How does an antibody grip a surface where greasy side chains sit among acids and amides? This site, on a PepSY domain-containing protein from Pseudomonadota, mixes hydrophobic strand residues with aspartates, a loop glutamate and a glutamine-rich N-terminus. A binder has to cover the oily parts without leaving buried polar groups short of partners.

Target sequence: MQQLYAEIKKSSKYAHQAVQAQRQGMPYPFQVHIEDDKDGYVVLGGYGGRYRLEDVDLFVIDEQGRKVRIN

Starting antibody Fv: VH: QVQLQQSGPGLVKPSQTLSLTCAISGDSITSSGIAWNWIRQSPSRGLEWLGRIYYKSRWYNDYALSVKSRITINPDTSKNQFSLQLNSVTPEDTAVYYCARANQYATLAAYIWGQGTLVTVSS VL: DIQMTQSPSSLSASVGDRVTITCRASQTVLKLLAWYQQKPGKAPKLLIYAASILHSGVPSRFSGSGSGTDFTLTISSLQPEDFATYYCQQSFKGLTFGQGTKVEIK

A model of the two together, with the target as the first chain:
Amino acid sequence: MQQLYAEIKKSSKYAHQAVQAQRQGMPYPFQVHIEDDKDGYVVLGGYGGRYRLEDVDLFVIDEQGRKVRIN
Amino acid sequence: QVQLQQSGPGLVKPSQTLSLTCAISGDSITSSGIAWNWIRQSPSRGLEWLGRIYYKSRWYNDYALSVKSRITINPDTSKNQFSLQLNSVTPEDTAVYYCARANQYATLAAYIWGQGTLVTVSS
Amino acid sequence: DIQMTQSPSSLSASVGDRVTITCRASQTVLKLLAWYQQKPGKAPKLLIYAASILHSGVPSRFSGSGSGTDFTLTISSLQPEDFATYYCQQSFKGLTFGQGTKVEIK
Repeated sequence: MQQLYAEIKKSSKYAHQAVQAQRQGMPYPFQVHIEDDKDGYVVLGGYGGRYRLEDVDLFVIDEQGRKVRIN
Repeated sequence: QVQLQQSGPGLVKPSQTLSLTCAISGDSITSSGIAWNWIRQSPSRGLEWLGRIYYKSRWYNDYALSVKSRITINPDTSKNQFSLQLNSVTPEDTAVYYCARANQYATLAAYIWGQGTLVTVSS
Repeated sequence: DIQMTQSPSSLSASVGDRVTITCRASQTVLKLLAWYQQKPGKAPKLLIYAASILHSGVPSRFSGSGSGTDFTLTISSLQPEDFATYYCQQSFKGLTFGQGTKVEIK
């Protein structure tokens, strides 16, 4: 399974969770995975446990450690 | 320079096991973030990913559902090689087989390929 | 499985032409889409990954675009070495390839 990472968009109503998670020592960007849901894809992981695609920027990490945005 | 060199027989009888080897030079089979893949190509099925292995503290494998019951991919770290075994072959398994190096954590795009081995499954 | 459909299946073009090839996924693959070039008797060669990022050493006349289900490979000015078959590949769920687009000399 390819490992995905997420950052919560600053425009999201959940943006405060990025700060809260980092204060708790959670890695950021979050490790996430995506599942099918009846209303589209759901992003699972991070501080809130569950996000819509519209609330996050999604990335993969290349060999050089660079974030590559995939949405 | 990373290079992949394939070896193995080009003719296999139905019901037998197809066995191929991919030798890696210029990289280690245990390199972090790298997946070692087998892909085949036939006129009837086109390009088809079969499976991969990668090392992260231990060996992991992922196999395509279509071949999962018949496929095994093994590392040989002492020889810096990995192998493909496909059991119970039929003529539908006739294809050019490729090994390929891909980034396990990035786009999974295969950017280094072996030279290809035509395997014909025929009586 | 996510099915990848390329269009057209083949095309004829002249040196210097702008060539556009499309790839459509049966469901979203985000930007997890690669393009490969293959010449007869050779392994596929990676051109583009993450929909639009040019692989090292690939000429700048190749470009990719798209996200979700619809993707495009463009060759801005076709060269003699570009006559080949082109494949798209998604890596969002499993790995699946398009059926290929053959680019032939007119």

Every structure and binding outcome here is computed, and none is measured. Residues are numbered sequentially along each chain, not by an antibody scheme. Each mutant is made from the incumbent, the best design so far, and compared with it.

## Mutant 1

Does heavy-chain A106V with light-chain L32I/F92Y reduce affinity for the target?

Prediction: Yes, sharply.

In the starting design, heavy-chain A106 hydrogen-bonds through its backbone to target Q2 and rests against target D62. Light-chain L32 covers target Q2 and I70, and light-chain F92 covers target I34 and Y41. The swaps look mild, adding two beta-branched side chains and a hydroxyl, yet the mutant has no reliable modelled complex, and no single swap can be blamed.

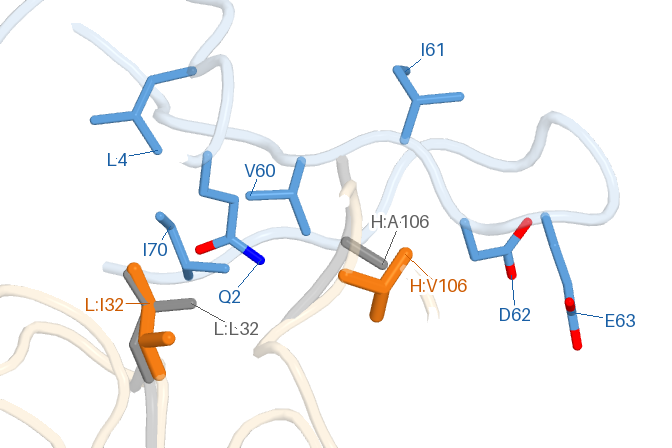
Heavy-chain A106V and light-chain L32I near target Q2, L4, V60 to E63 and I70, with old side chains gray, new ones orange and target residues blue. Throughout, dashed lines are the polar contacts of just the one model drawn; the description keeps to bonds found in a majority of the models.

## Mutant 2

Heavy-chain I29V with light-chain S91T: good idea or bad idea for binding?

Prediction: Good idea; modelled affinity rises, and this mutant becomes the incumbent.

Light-chain S91 only grazes target Q2, whereas T91 makes a backbone hydrogen bond to it. Light-chain T28 gains one to target Y41. Meanwhile, heavy-chain D62 loses its bond to target M1, and light-chain L32 comes off target Q2. Heavy-chain position 29 has no lasting contact before or after, so S91T is the likelier contributor, though neither swap is tested alone.

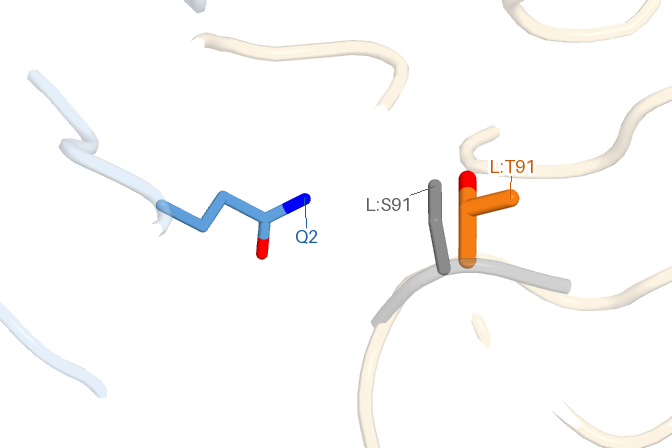
Light-chain S91T beside target Q2.

## Mutant 3

Is there any binding benefit from heavy-chain Y105H with light-chain L32F?

Prediction: None; the pair is a liability.

Light-chain L32 sits against target I70, and the larger phenylalanine also reaches target Q2, L4 and V60. Heavy-chain position 105 only skims the target with either ring, and light-chain K93 loses its packing against target Y41. Wider contact at one position need not improve the whole interface.

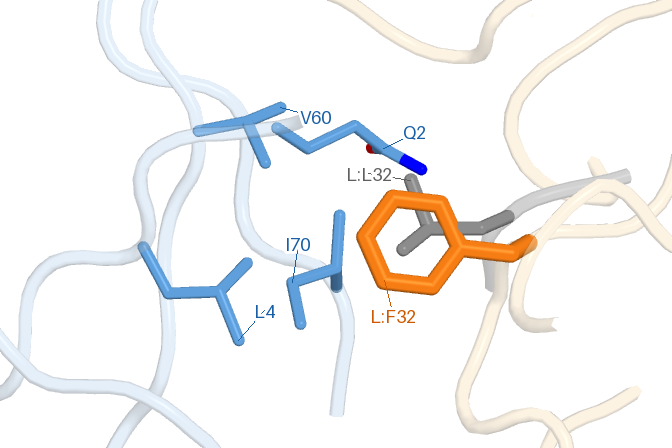
Light-chain L32F among target Q2, L4, V60 and I70.

## Mutant 4

Up, down or flat: where does binding go after heavy-chain A106N with light-chain L32N/Y49S?

Prediction: Far down.

In the incumbent, heavy-chain A106 lies against target V60 and light-chain L32 against target I70, while light-chain Y49 brushes target D62 and R66. Polar amides plausibly make poor partners for valine and isoleucine, but the mutant yields no dependable pose in which to check this.

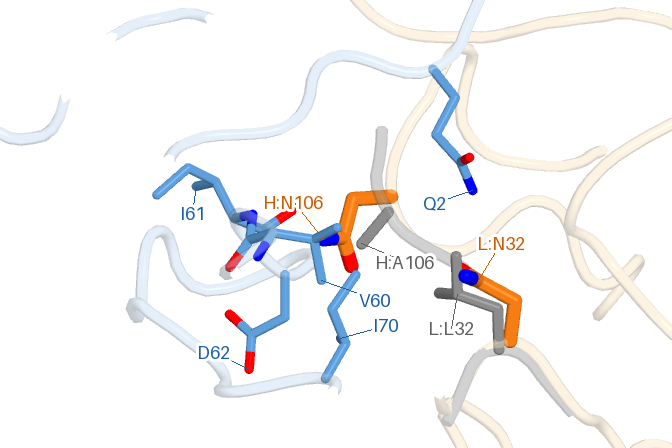
Heavy-chain A106N and light-chain L32N, laid onto the incumbent's pose, with target Q2, V60, I61, D62 and I70.

## Mutant 5

If heavy-chain R52D with light-chain L32N were built, would it outbind the incumbent?

Prediction: Probably not; it would fall short.

The antibody docks differently. Light-chain position 32 leaves target I70 for target G45, and heavy-chain position 52 loses its faint touch on target M1. Removing a hydrophobic partner for I70 may contribute, although the accompanying charge reversal could matter too.

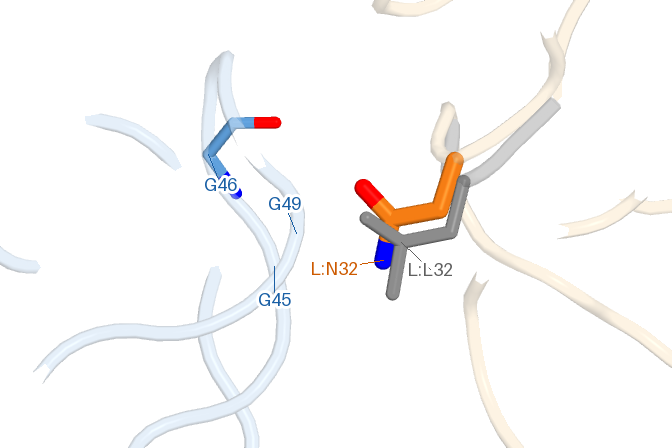
Light-chain L32N near target G45, G46 and G49, with the old binder laid onto the new pose.

## Mutant 6

What is the expected binding outcome of heavy-chain A106L?

Prediction: Probably much improved binding. This mutant becomes the incumbent.

The alanine contacts target V60 and makes a backbone hydrogen bond to target Q2. Leucine instead lies against target E63, whose methylene groups offer some nonpolar surface. Its CDR-H3 neighbours gain as well: heavy-chain Q104 takes up a backbone bond to target Q2, and heavy-chain Y105 settles against target D62 and E63. This lone swap seems to work by reseating the loop.

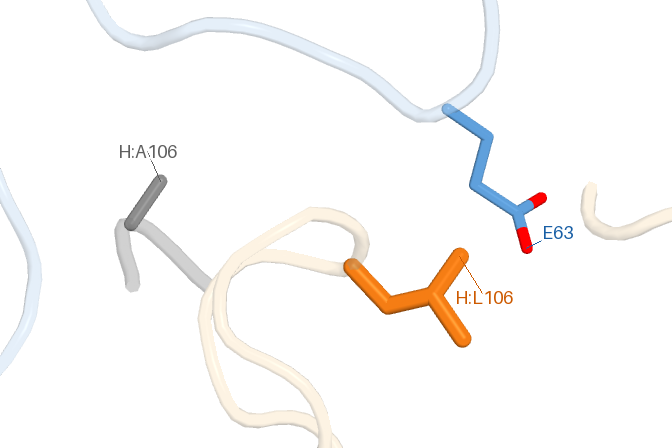
Heavy-chain A106L beside target E63, with the old binder laid onto the new pose.

## Mutant 7

Does heavy-chain L106P with light-chain L32A/K93L reduce affinity?

Prediction: Yes, by a wide margin.

The pose shifts, and heavy-chain position 106 moves from target E63 to Q2. Light-chain A32 no longer reaches target I70. Light-chain K93 bonds to the target I34 backbone and leans on target Y41, but leucine only grazes them. New contacts along CDR-H3 apparently cannot offset these losses and that of the bond from heavy-chain Q104 to target Q2.

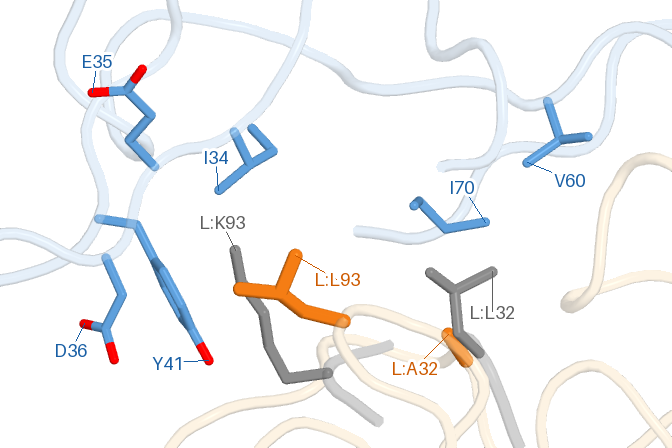
Light-chain L32A/K93L with target I34, E35, D36, Y41, V60 and I70.

## Mutant 8

Is heavy-chain A109S a good idea or a bad one for binding?

Prediction: A bad one; computed binding drops.

Neither residue holds a contact with the target, yet the pose shifts. Heavy-chain Y105 trades target D62 and E63 for Q3, heavy-chain L106 picks up target I61 and D62, and heavy-chain Q104 loses its backbone bond to target Q2. The added hydroxyl presumably acts indirectly, through loop shape.

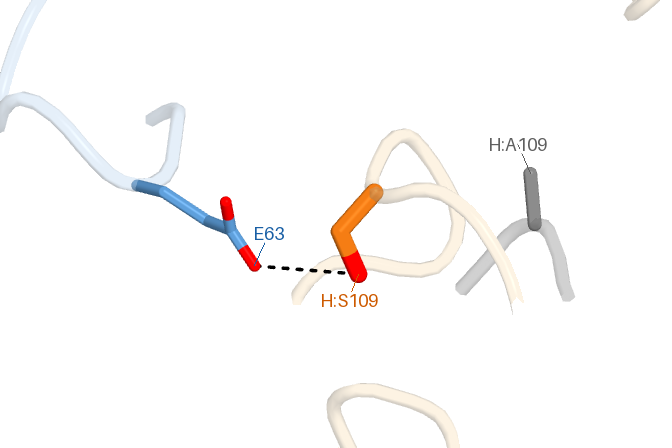
Heavy-chain A109S and target E63, with the old binder laid onto the new pose.

## Mutant 9

Does heavy-chain Y54R bring any binding benefit?

Prediction: No, it carries a cost.

Both side chains lie against target M1, and light-chain Q27 even gains contact with target Y41, so the contacts do not explain the decline. An aromatic ring may simply suit methionine better than a charged group does.

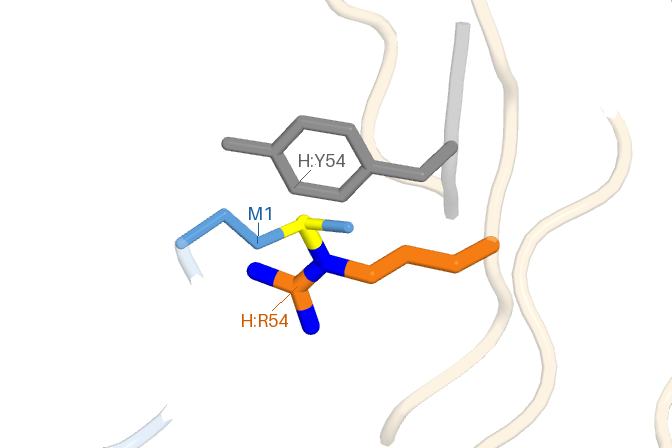
Heavy-chain Y54R beside target M1.

## Mutant 10

Is binding up, down or flat after heavy-chain L108R with light-chain L32Y/F92D?

Prediction: Down, steeply.

All three original side chains are hydrophobic. Heavy-chain L108 covers target M1 and Q2, light-chain L32 covers target I70, and light-chain F92 covers target I34 and Y41. Burying new charges on these largely nonpolar patches is probably costly, but no trustworthy pose emerges, and the swaps cannot be separated.

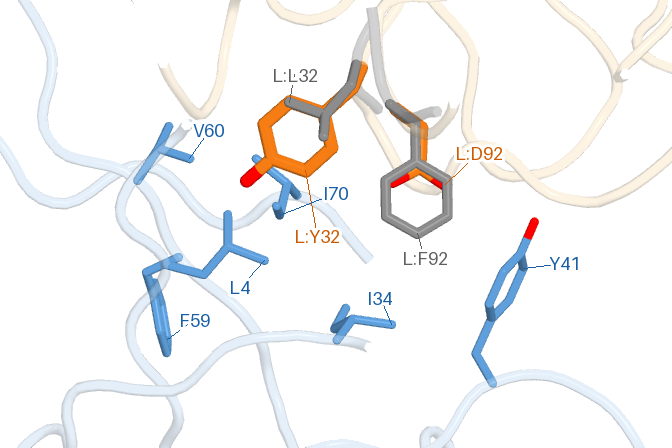
Light-chain L32Y/F92D, laid onto the incumbent's pose, with target L4, I34, Y41, F59, V60 and I70.

## Mutant 11

Supposing heavy-chain L106Y were built, would it beat the incumbent at binding?

Prediction: Probably not; it would fall far short.

Leucine meets target E63, whereas tyrosine lies across target V60, I61 and D62 in a shifted pose. The contacts that heavy-chain Q104 and Y105 gain in mutant 6 all disappear. Since leucine outdoes both alanine and tyrosine in single swaps, this position seems to need a particular fit more than sheer bulk.

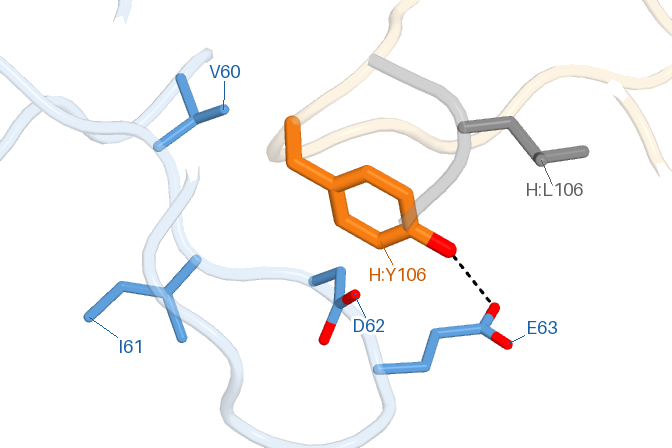
Heavy-chain L106Y near target V60 to E63, with the old binder laid onto the new pose.

## Mutant 12

What binding outcome is expected from light-chain L30Y?

Prediction: Probably greatly diminished binding.

Tyrosine keeps leucine's contact with target I70 and adds N71. Light-chain Y49 gains contact with target D62 and E63, and light-chain K93 forms a salt bridge with target D36. However, light-chain T28 loses its packing on target Y41, and light-chain F92 and K93 both release target I34. The bigger ring may pry the light chain away from that patch.

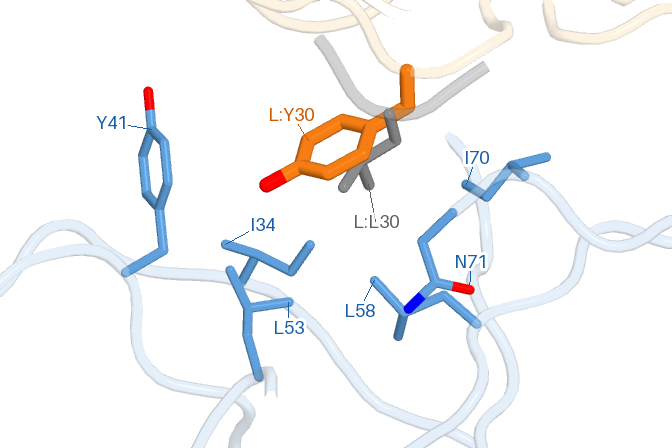
Light-chain L30Y among target I34, Y41, L53, L58, I70 and N71.

## Mutant 13

Does heavy-chain I34W/Q104M lower affinity for the target?

Prediction: Yes, it lowers it greatly.

Heavy-chain M104 keeps the backbone bond to target Q2 but lacks the amide with which glutamine bonds to the target Q3 backbone. Heavy-chain I34 brushes target M1, while tryptophan makes no lasting contact. Despite some gains elsewhere, heavy-chain L108 loses target M1 and light-chain K93 loses its bond to target I34. The missing amide is a plausible cause, but so is the bulky tryptophan.

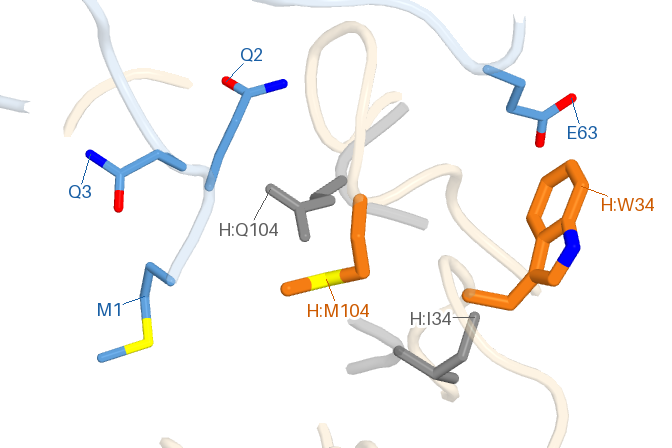
Heavy-chain I34W/Q104M with target M1, Q2, Q3 and E63.

## Mutant 14

How about heavy-chain Y105H: good or bad for binding?

Prediction: Neither, really. Binding holds about steady, and the incumbent stays.

Histidine covers target I61, D62 and E63 as tyrosine does, and adds a hydrogen bond to the I61 backbone. That bond may do little more than repay the cost of stripping water from its partners.

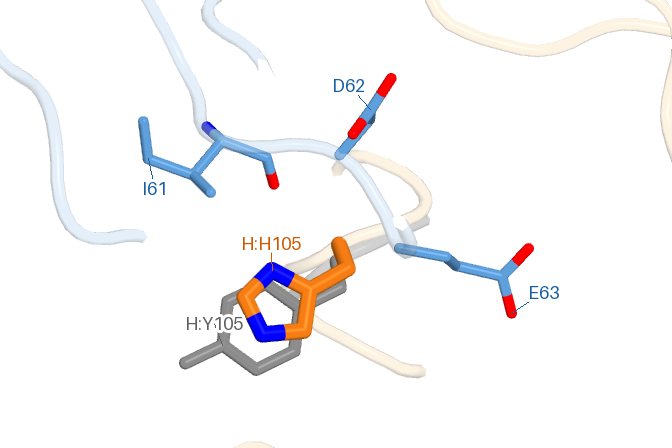
Heavy-chain Y105H beside target I61, D62 and E63.

## Mutant 15

Any binding benefit from heavy-chain A35F/Y105P with light-chain F92V?

Prediction: Yes, a benefit, and all three swaps pass into the new incumbent.

Heavy-chain P105 gives up target I61 but keeps D62 and E63. Next door, heavy-chain Q104 gains hydrogen bonds to the target M1 backbone and to Q2, and nestles against Q2. Proline restricts the backbone and may hold this glutamine in place.

Heavy-chain position 35 only grazes target M1 before and after, and light-chain V92 retains little of phenylalanine's contact with target I34 and Y41. Light-chain K93 also lets go of those two residues, and heavy-chain Y54 of target M1. This mutant alone cannot show which swap earns the gain.

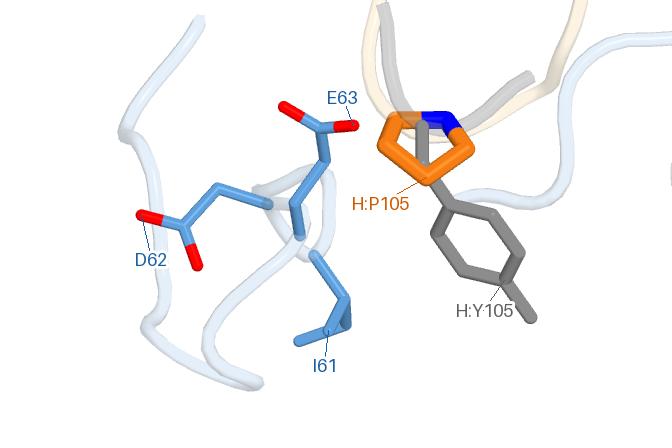
Heavy-chain Y105P beside target I61, D62 and E63.

## Mutant 16

Up, down or flat: binding after heavy-chain P105Y?

Prediction: Down.

Tyrosine adds target I61 to proline's contacts with D62 and E63, and heavy-chain Y54 gains a bond to the target M1 backbone. But heavy-chain Q104 loses its newly acquired contacts with target M1 and Q2. This reversal isolates proline as helpful in this background. Because tyrosine and histidine fare alike earlier, the advantage probably comes from backbone shape.

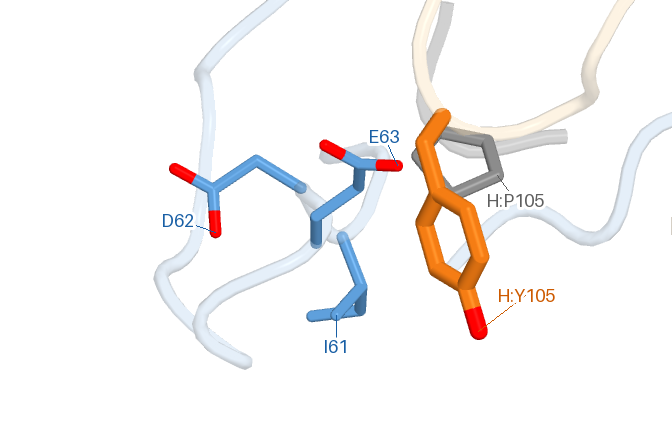
Heavy-chain P105Y beside target I61, D62 and E63.

## What the target wants

The best design overall is mutant 15, predicted to bind far better than the start, with a confidently modelled interface. It carries heavy-chain I29V/A35F/Y105P/A106L and light-chain S91T/F92V.

Final sequence: VH: QVQLQQSGPGLVKPSQTLSLTCAISGDSVTSSGIFWNWIRQSPSRGLEWLGRIYYKSRWYNDYALSVKSRITINPDTSKNQFSLQLNSVTPEDTAVYYCARANQPLTLAAYIWGQGTLVTVSS VL: DIQMTQSPSSLSASVGDRVTITCRASQTVLKLLAWYQQKPGKAPKLLIYAASILHSGVPSRFSGSGSGTDFTLTISSLQPEDFATYYCQQTVKGLTFGQGTKVEIK

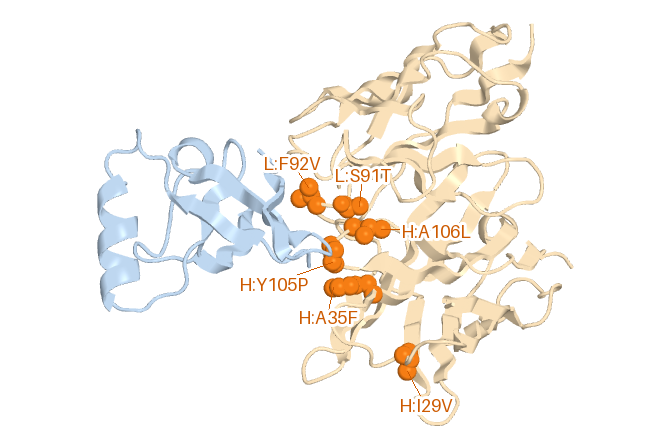
The whole final complex, with the target pale blue, the binder pale orange and side chains that differ from the start as orange spheres.

On the heavy chain, the predictions favor a CDR-H3 that combines a polar anchor with nonpolar neighbours. Glutamine at 104 hydrogen-bonds to target M1, Q2 and Q3. Proline at 105 lies on target D62 and E63, and leucine at 106 on E63; both choices are supported by single swaps. Heavy-chain T107 covers target V60, and heavy-chain L108 covers target M1 and Q2.

On the light chain, they favor leucines at 30 and 32 around target I70, with K31 pairing to it backbone to backbone. Every mutant that replaces light-chain L32 fares worse, though each also carries other swaps. Light-chain T28 holds target Y41, and light-chain K93 supplies a positive charge for target D36.

The predictions disfavor tyrosine at heavy-chain 106 or light-chain 30, arginine at heavy-chain 54 and serine at heavy-chain 109. Less certainly, they disfavor polar or charged replacements for the hydrophobic contact residues. A swap here is best judged by what happens to its neighbours as well as by the contacts it makes itself.